# A nanobody against acylphosphatase

The target is acylphosphatase from Hyphomicrobiales: MTDRAIVHVTVRGRVQGVGYRAWVEDQAILNGLDGWVRNRSDGSVEALFEGPSDDVAAMVAACRMGPPSARVDAVTANPATSDQLKPRQPGGTFSVLPTL

The starting nanobody, numbered sequentially rather than by an antibody scheme: QVQLQESGGGLVQPGGSLRLSCAASGFTVSYSVMYWVRQAPEKGLEWVSTISRYRGPKYYADSVKGRFTVSRDNAKNTLYLQMNSLKPEDAAQYYCAKLDMSPKLPWKEYRGQGTQVTVSS

The predicted pose of the binder on its target:
Amino acid sequence: MTDRAIVHVTVRGRVQGVGYRAWVEDQAILNGLDGWVRNRSDGSVEALFEGPSDDVAAMVAACRMGPPSARVDAVTANPATSDQLKPRQPGGTFSVLPTL
Amino acid sequence: QVQLQESGGGLVQPGGSLRLSCAASGFTVSYSVMYWVRQAPEKGLEWVSTISRYRGPKYYADSVKGRFTVSRDNAKNTLYLQMNSLKPEDAAQYYCAKLDMSPKLPWKEYRGQGTQVTVSS
């Protein structure tokens, strides 16, 4: 199975100010995933992951953990489109975006 | 309907081993992305391991790499977690989960009721 997925993820809990975005960036790069991560003004962390579908699924499962100081209460994952990748830096690297 | 039943938990000494089982019905284990998560008292859910569909790769949290092995037996439609060199930090309720990966609908998790692992001297 080599099909690809693009998935939009929202993470709720004590997930801002605890190194969550840096952790997501490190894990995504380690696993060869494209996309981006950012804080939201409502306190959640928002991410988009693009890559082989099973690798994206593994990343979504890992988001339930996060870094040691995080407390993840919920992870929501929805299929997304390639247009949602546009905010990331060109060249297919994973990006940390400004808070919205 | 999707059902998952975990078993194989129990009391073990530090350094010991356990093998957890997750009997599945209503779907074929080898056609699904499946994973193990755990929850200790006063802590949130922690991802442990993921197994890809078919012959794809396996993934492990850093805290369990080299000690835990995820596998499946397609004839029994069962997922396993072999846990070696157990530590007190591994004590938790363990759940197997199926991720329903839709190209159109929100991705949905199905999770069993769990099996308890206790690590004590």
């Amino acid at each position: 199975m080599t099909d690809r997925a693009i998935v939009h993820v929202t993470v709720r809990g004590r997930v801002q100010g605890v190194g969550y975005r840096a952790w997501v960036e490190d894990q995504a790069i380690l696993n060869g995933l494209d996309g981006w991560v950012r804080n939201r003004s409502d306190g959640s962390v928002e991410a988009l992951f693009e890559g082989p579908s099973d690798d994206v699924a593994a990343m979504v499962a890992a988001c339930r953990m996060g870094p040691p100081s995080a407390r993840v209460d919920a992870v929501t994952a929805n299929p997304a489109t390639s247009d949602q990748l546009k905010p990331r830096q060109p060249g297919g690297t994973f990006s940390v975006l400004p808070t919205l | 309907q999707v059902q998952l039943q975990e078993s194989g938990g129990g009391l073990v000494q530090p350094g010991g081993s356990l093998r957890l089982s997750c009997a599945a019905s209503g779907f074929t284990v080898s056609y699904s992305v499946m994973y193990w998560v755990r929850q200790a008292p006063e802590k949130g859910l922690e991802w442990v391991s993921t197994i890809s569909r078919y012959r794809g790769p396996k993934y492990y949290a850093d805290s369990v790499k080299g000690r835990f092995t995820v596998s499946r037996d397609n004839a029994k439609n069962t997922l396993y977690l072999q846990m070696n060199s157990l530590k007190p930090e591994d004590a938790a309720q363990y759940y197997c989960a199926k991720l329903d990966m839709s190209p159109k609908l929100p991705w949905k998790e199905y999770r069993g009721q769990g099996t308890q692992v206790t690590v004590s001297s």

All structures and effects on binding described here are computational predictions, and none has been measured.

## CDR2 and the target helix

Step 1, T50->D in CDR2, seems to diminish predicted affinity relative to the starting design, which is the parent until a variant improves on it. The threonine rests against A58 on a target helix. An alanine offers nothing to compensate a carboxylate for lost water, which may explain why the variant cannot be placed reliably.

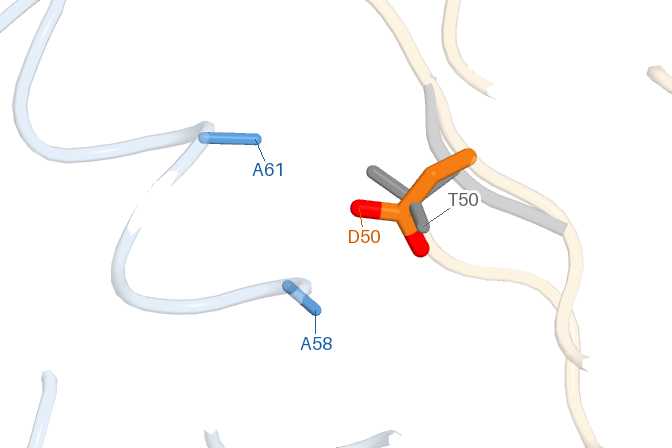
T50->D is overlaid on the parent's pose near target A58 and A61, with the old side chain gray, the new one orange and target residues blue. In every panel, a dashed line is a polar contact in that particular model; the text counts only contacts that most of the models share.

Step 2, R53->S in CDR2, brings a decline in computed affinity. The arginine forms salt bridges with target D3 and D54, a hydrogen bond to target S53 and a backbone hydrogen bond to D54. No dependable complex emerges with serine, which lacks the reach and charge to sustain those bridges.

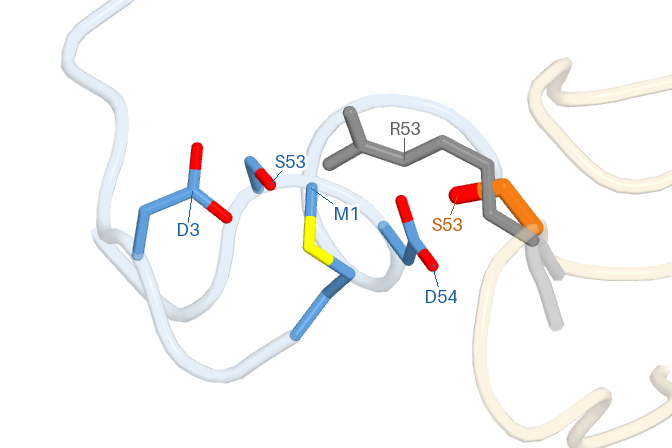
R53->S is overlaid on the parent's pose near target M1, D3, S53 and D54.

In step 3, the S52->R variant is predicted to bind less tightly than the parent. This CDR2 serine lies against target D54, so a positive charge might seem suitable. Yet the variant's placement is uncertain, suggesting that the position has too little room for arginine.

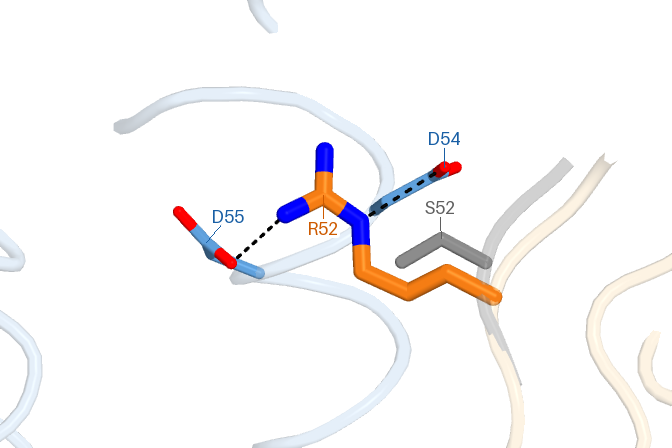
S52->R is shown with target D54 and D55.

## CDR3 at the end of a target strand

With L105->W in step 4, modelled affinity goes down. The CDR3 leucine only grazes target P79. A larger ring could in principle cover more surface, but no convincing arrangement results, and the contacts do not explain the loss.

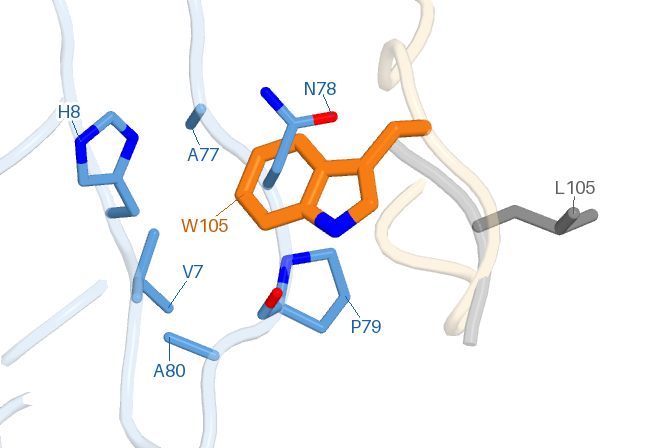
L105->W is overlaid on the parent's pose near target V7, H8 and A77 through A80.

In a word, the prediction for step 5, P103->T, is worse. This CDR3 proline has only marginal contact with target P79, and the threonine variant finds no clear binding position. Because proline restricts the backbone, its contribution may be to the shape of the loop.

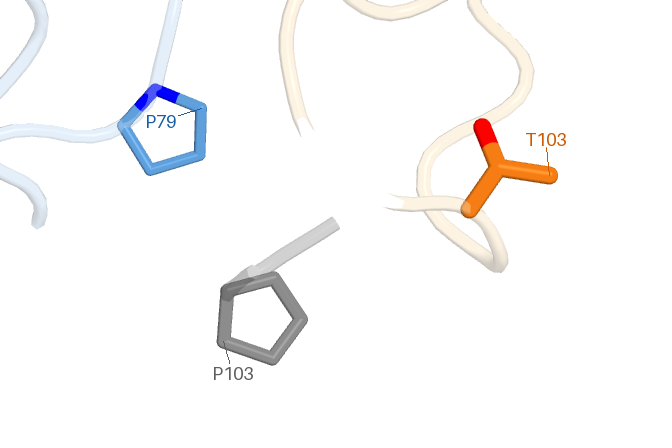
P103->T is overlaid on the parent's pose near target P79.

Step 6, P103->M, also appears to weaken predicted binding. A flexible, nonpolar side chain replaces the ring that brushes target P79, and the complex is again uncertain. Losses with both a polar and a nonpolar replacement support a conformational role for the proline.

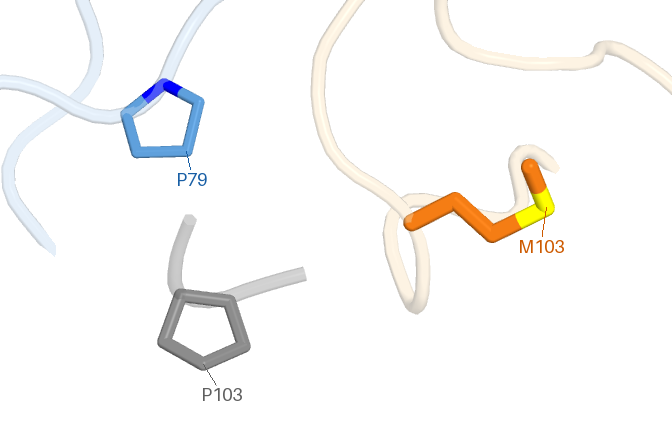
P103->M is overlaid on the parent's pose beside target P79.

## Around the target's acidic patch

Step 7, R53->I, registers a drop from the parent in computed affinity. Isoleucine supplies hydrocarbon bulk but cannot reproduce the arginine's salt bridges to target D3 and D54. The model gives no trustworthy placement, consistent with this patch needing a charged partner.

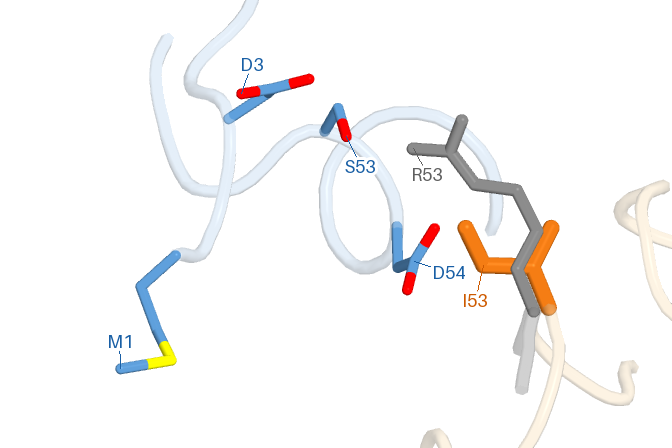
R53->I is shown with target M1, D3, S53 and D54.

The R53->D variant of step 8 is expected to bind more loosely than the parent. It puts a negative charge where arginine pairs with two target aspartates, so repulsion is plausible, although its geometry is unresolved. All three replacements remove the positive charge, the simplest explanation for their shared decline.

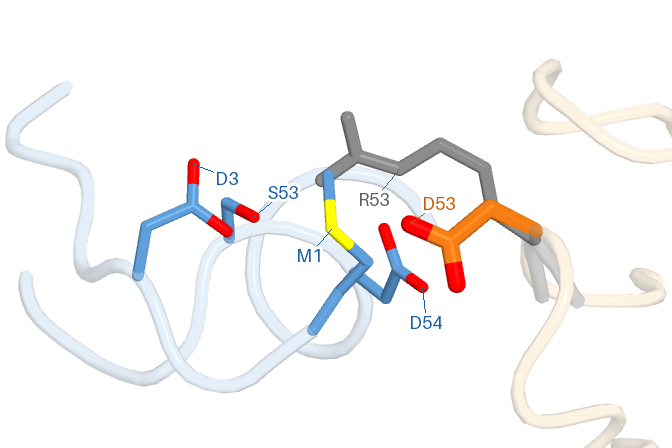
R53->D is overlaid on the parent's pose near target M1, D3, S53 and D54.

Step 9, M101->F in CDR3, sends predicted affinity down. Methionine fits against target S53 and A57 at the start of the helix, whereas the phenylalanine variant has no well-defined fit. A rigid ring may be unable to follow a surface that a flexible chain accommodates.

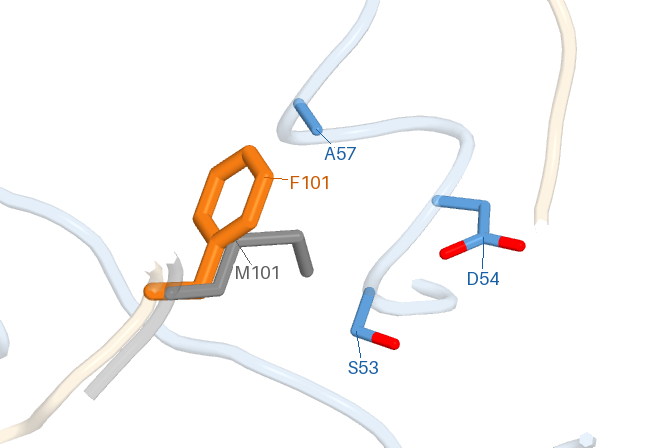
M101->F is overlaid on the parent's pose near target S53, D54 and A57.

## CDR3 between helix and strands

For step 10, K104->T in CDR3, the computed verdict is better. Both lysine and threonine merely skim target P79, so direct contacts do not account for the gain. The shorter, branched residue might favor a useful loop conformation. The mutation is carried forward in the new parent.

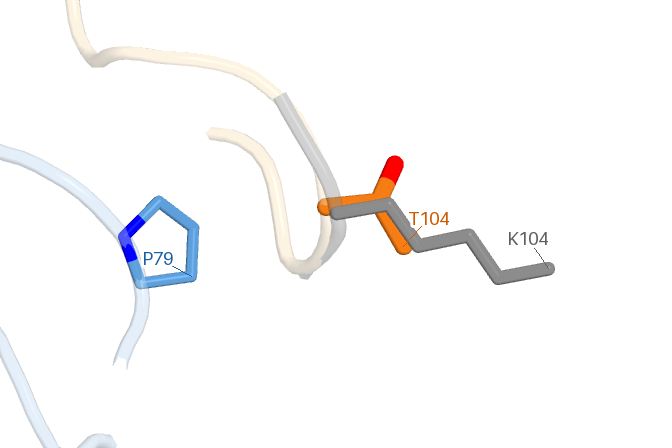
K104->T is shown with target P79.

Step 11, W107->L in CDR3, seems to diminish predicted affinity sharply. The tryptophan spans a nonpolar surface formed by target V56, A57 and V60 on the helix and V7, A77 and P79 on the strands. Its backbone also hydrogen-bonds to that of A77. Leucine is hydrophobic but probably too small to bridge these elements, and the variant cannot be positioned with confidence.

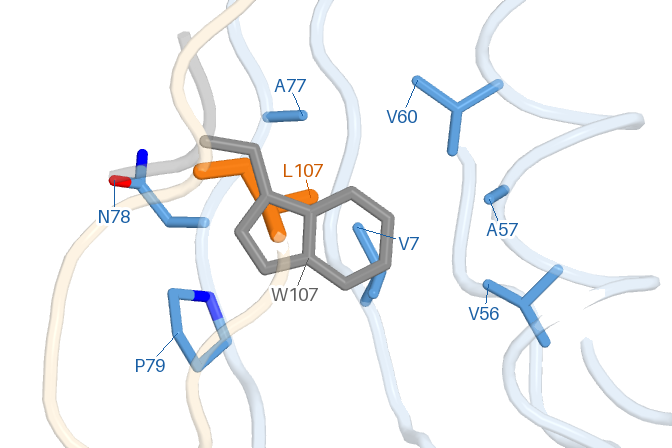
W107->L is shown with target V7, V56, A57, V60 and A77 through P79.

Step 12, S102->P in CDR3, brings a steep decline in modelled affinity. The serine hardly meets target P79, so little direct contact is at stake, yet the variant has no reliable binding mode. Proline removes a backbone hydrogen-bond donor and restricts rotation, either of which could distort the loop.

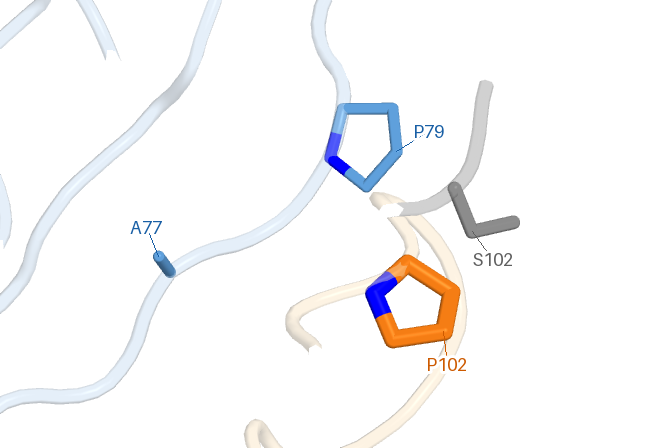
S102->P is overlaid on the parent's pose near target A77 and P79.

## CDR2 opposite target D54

In step 13, the S52->G variant is predicted to bind more tightly than the parent. Serine presses against target D54, while glycine scarcely reaches it. Together with the loss on introducing arginine, this suggests that clearance or backbone freedom matters more here than contact, perhaps by helping the neighboring binder R53 settle. The parent now carries K104->T + S52->G.

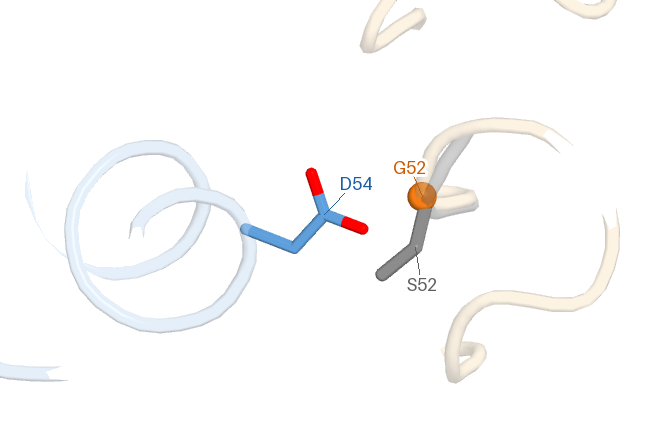
S52->G is shown with target D54.

## The target strands and adjoining nonpolar surface

With P106->T in step 14, computed affinity goes far down. This CDR3 proline lies against target N78 and directly precedes binder W107. The threonine variant's placement is doubtful, possibly because the proline ring both supplies a contact and holds the tryptophan in position.

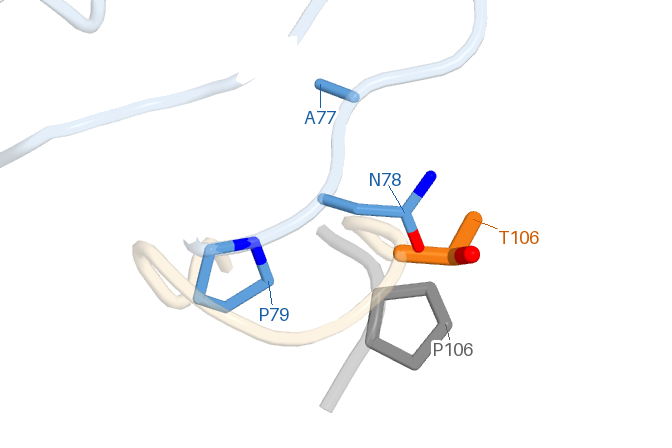
P106->T is overlaid on the parent's pose near target A77, N78 and P79.

Put briefly, the prediction for step 15, W107->V, is much worse. Valine retains the backbone hydrogen bond and packing with target A77, but loses the tryptophan's contacts with target A5, V7, V56, A57, V60 and P79. Binder P106 also parts from target N78. Binder M101 picks up target V7 and V56, apparently an inadequate substitute for the missing ring.

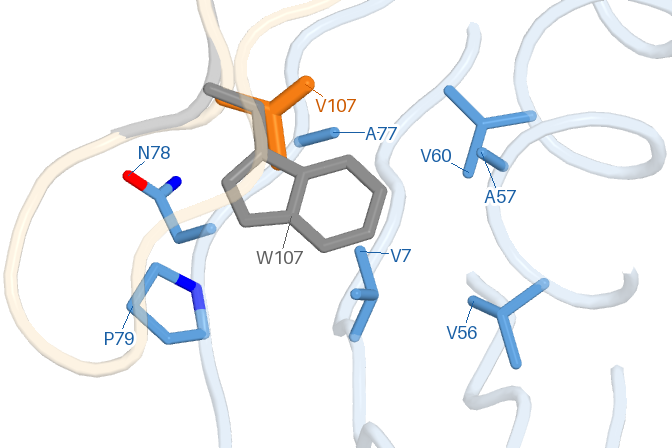
W107->V is shown with target V7, V56, A57, V60 and A77 through P79.

Step 16 repeats W107->L on the current parent and again appears to cut predicted affinity severely. The tryptophan's broad contact across helix and strands gives way to an uncertain complex. Glycine at binder position 52 evidently does not make the large ring dispensable.

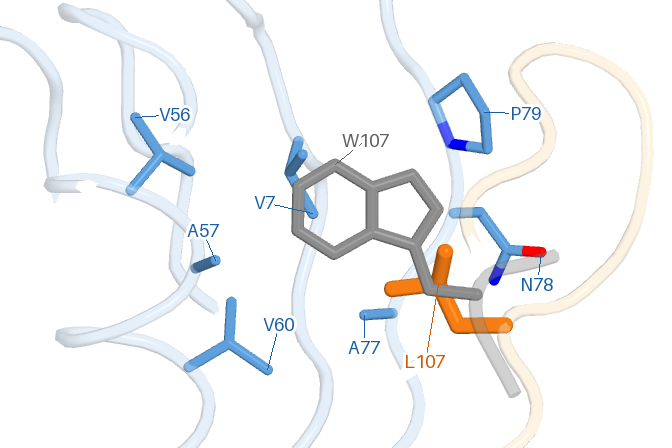
W107->L is overlaid on the parent's pose near target V7, V56, A57, V60 and A77 through P79.

Step 17, W107->I, marks a large fall in computed affinity. Isoleucine keeps the backbone hydrogen bond to target A77 and touches target V7, A77 and N78, but does not reach the helix. Binder P106 again loses target N78. Neither hydrophobicity nor the backbone bond seems sufficient without the breadth of tryptophan.

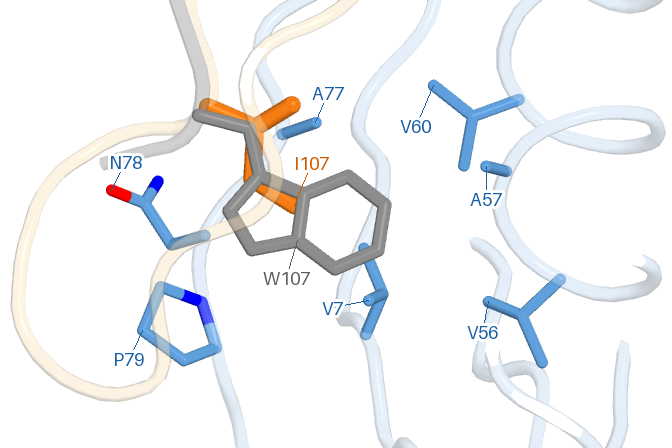
W107->I is shown with target V7, V56, A57, V60 and A77 through P79.

## CDR1 and CDR2 along the helix

The Y35->R variant of step 18 is expected to bind far less tightly than the parent. The CDR1 tyrosine covers target A61, pairing an aromatic ring with a methyl group. Arginine yields no credible complex, perhaps because it brings a charge onto this nonpolar stretch.

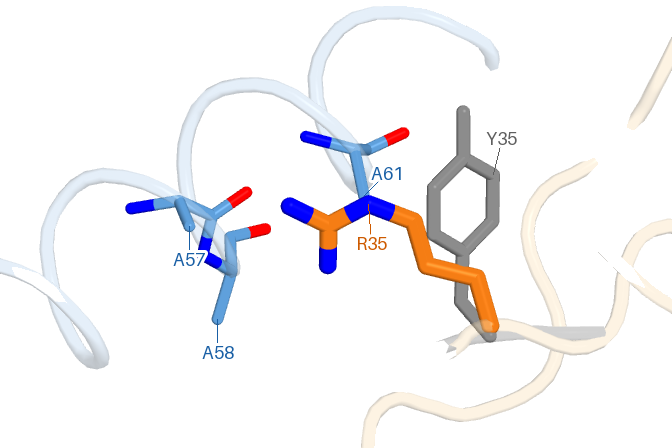
Y35->R is overlaid on the parent's pose near target A57, A58 and A61.

Step 19, P57->K in CDR2, sends predicted affinity up. Proline makes only glancing contact with target D54 and D55, whereas lysine reaches D55 and forms a salt bridge. This added charge pair is the likely source of the gain, and the mutation is kept.

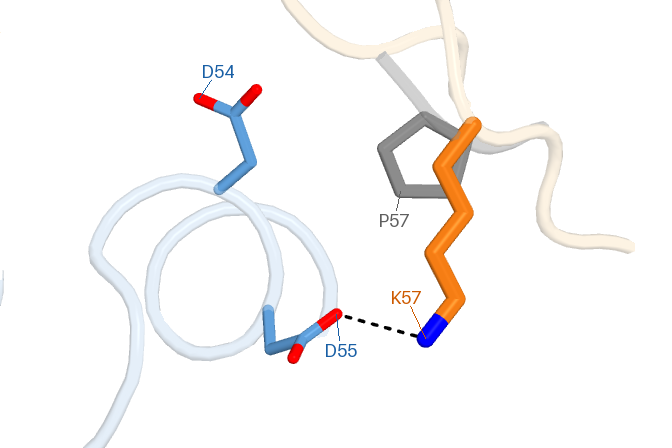
P57->K is shown with target D54 and D55.

## The interface as a whole

The best design carries S52->G + P57->K + K104->T. It is predicted to bind far better than the start, through a confidently modelled interface.

Its sequence is: QVQLQESGGGLVQPGGSLRLSCAASGFTVSYSVMYWVRQAPEKGLEWVSTIGRYRGKKYYADSVKGRFTVSRDNAKNTLYLQMNSLKPEDAAQYYCAKLDMSPTLPWKEYRGQGTQVTVSS

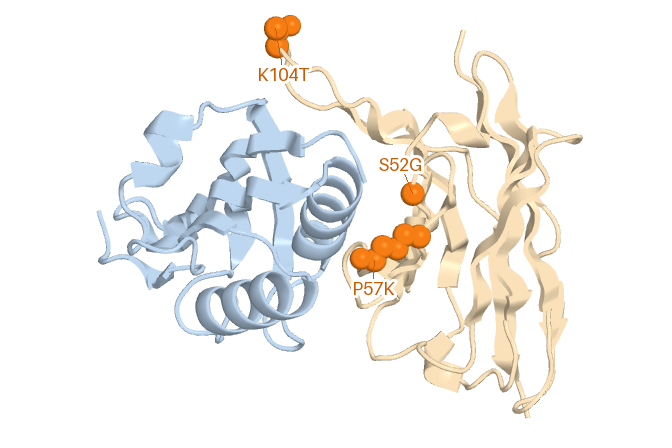
The final complex shows the target in pale blue, the binder in pale orange and the side chains changed by S52->G + P57->K + K104->T as orange spheres.

The predictions favor a binder that meets two kinds of target surface. The nonpolar region between helix and strands calls for a broad aromatic side chain, supplied by binder W107 with P106 beside it. The acidic patch calls for long, positive side chains, with binder R53 pairing with target D3 and D54, and binder K57 with target D55.

Around these anchors, the models prefer binder Y35, T50 and flexible M101 against the helix alanines, and glycine at binder position 52. In CDR3 they favor S102, P103, T104 and L105, although these make little contact with the target.

The changes to avoid, by the same predictions, are smaller aliphatic residues at binder position 107, loss of the positive charge at 53, added bulk at 52, 101 or 105, charges facing the helix alanines from 35 or 50, and adding a proline at 102 or removing those at 103 and 106.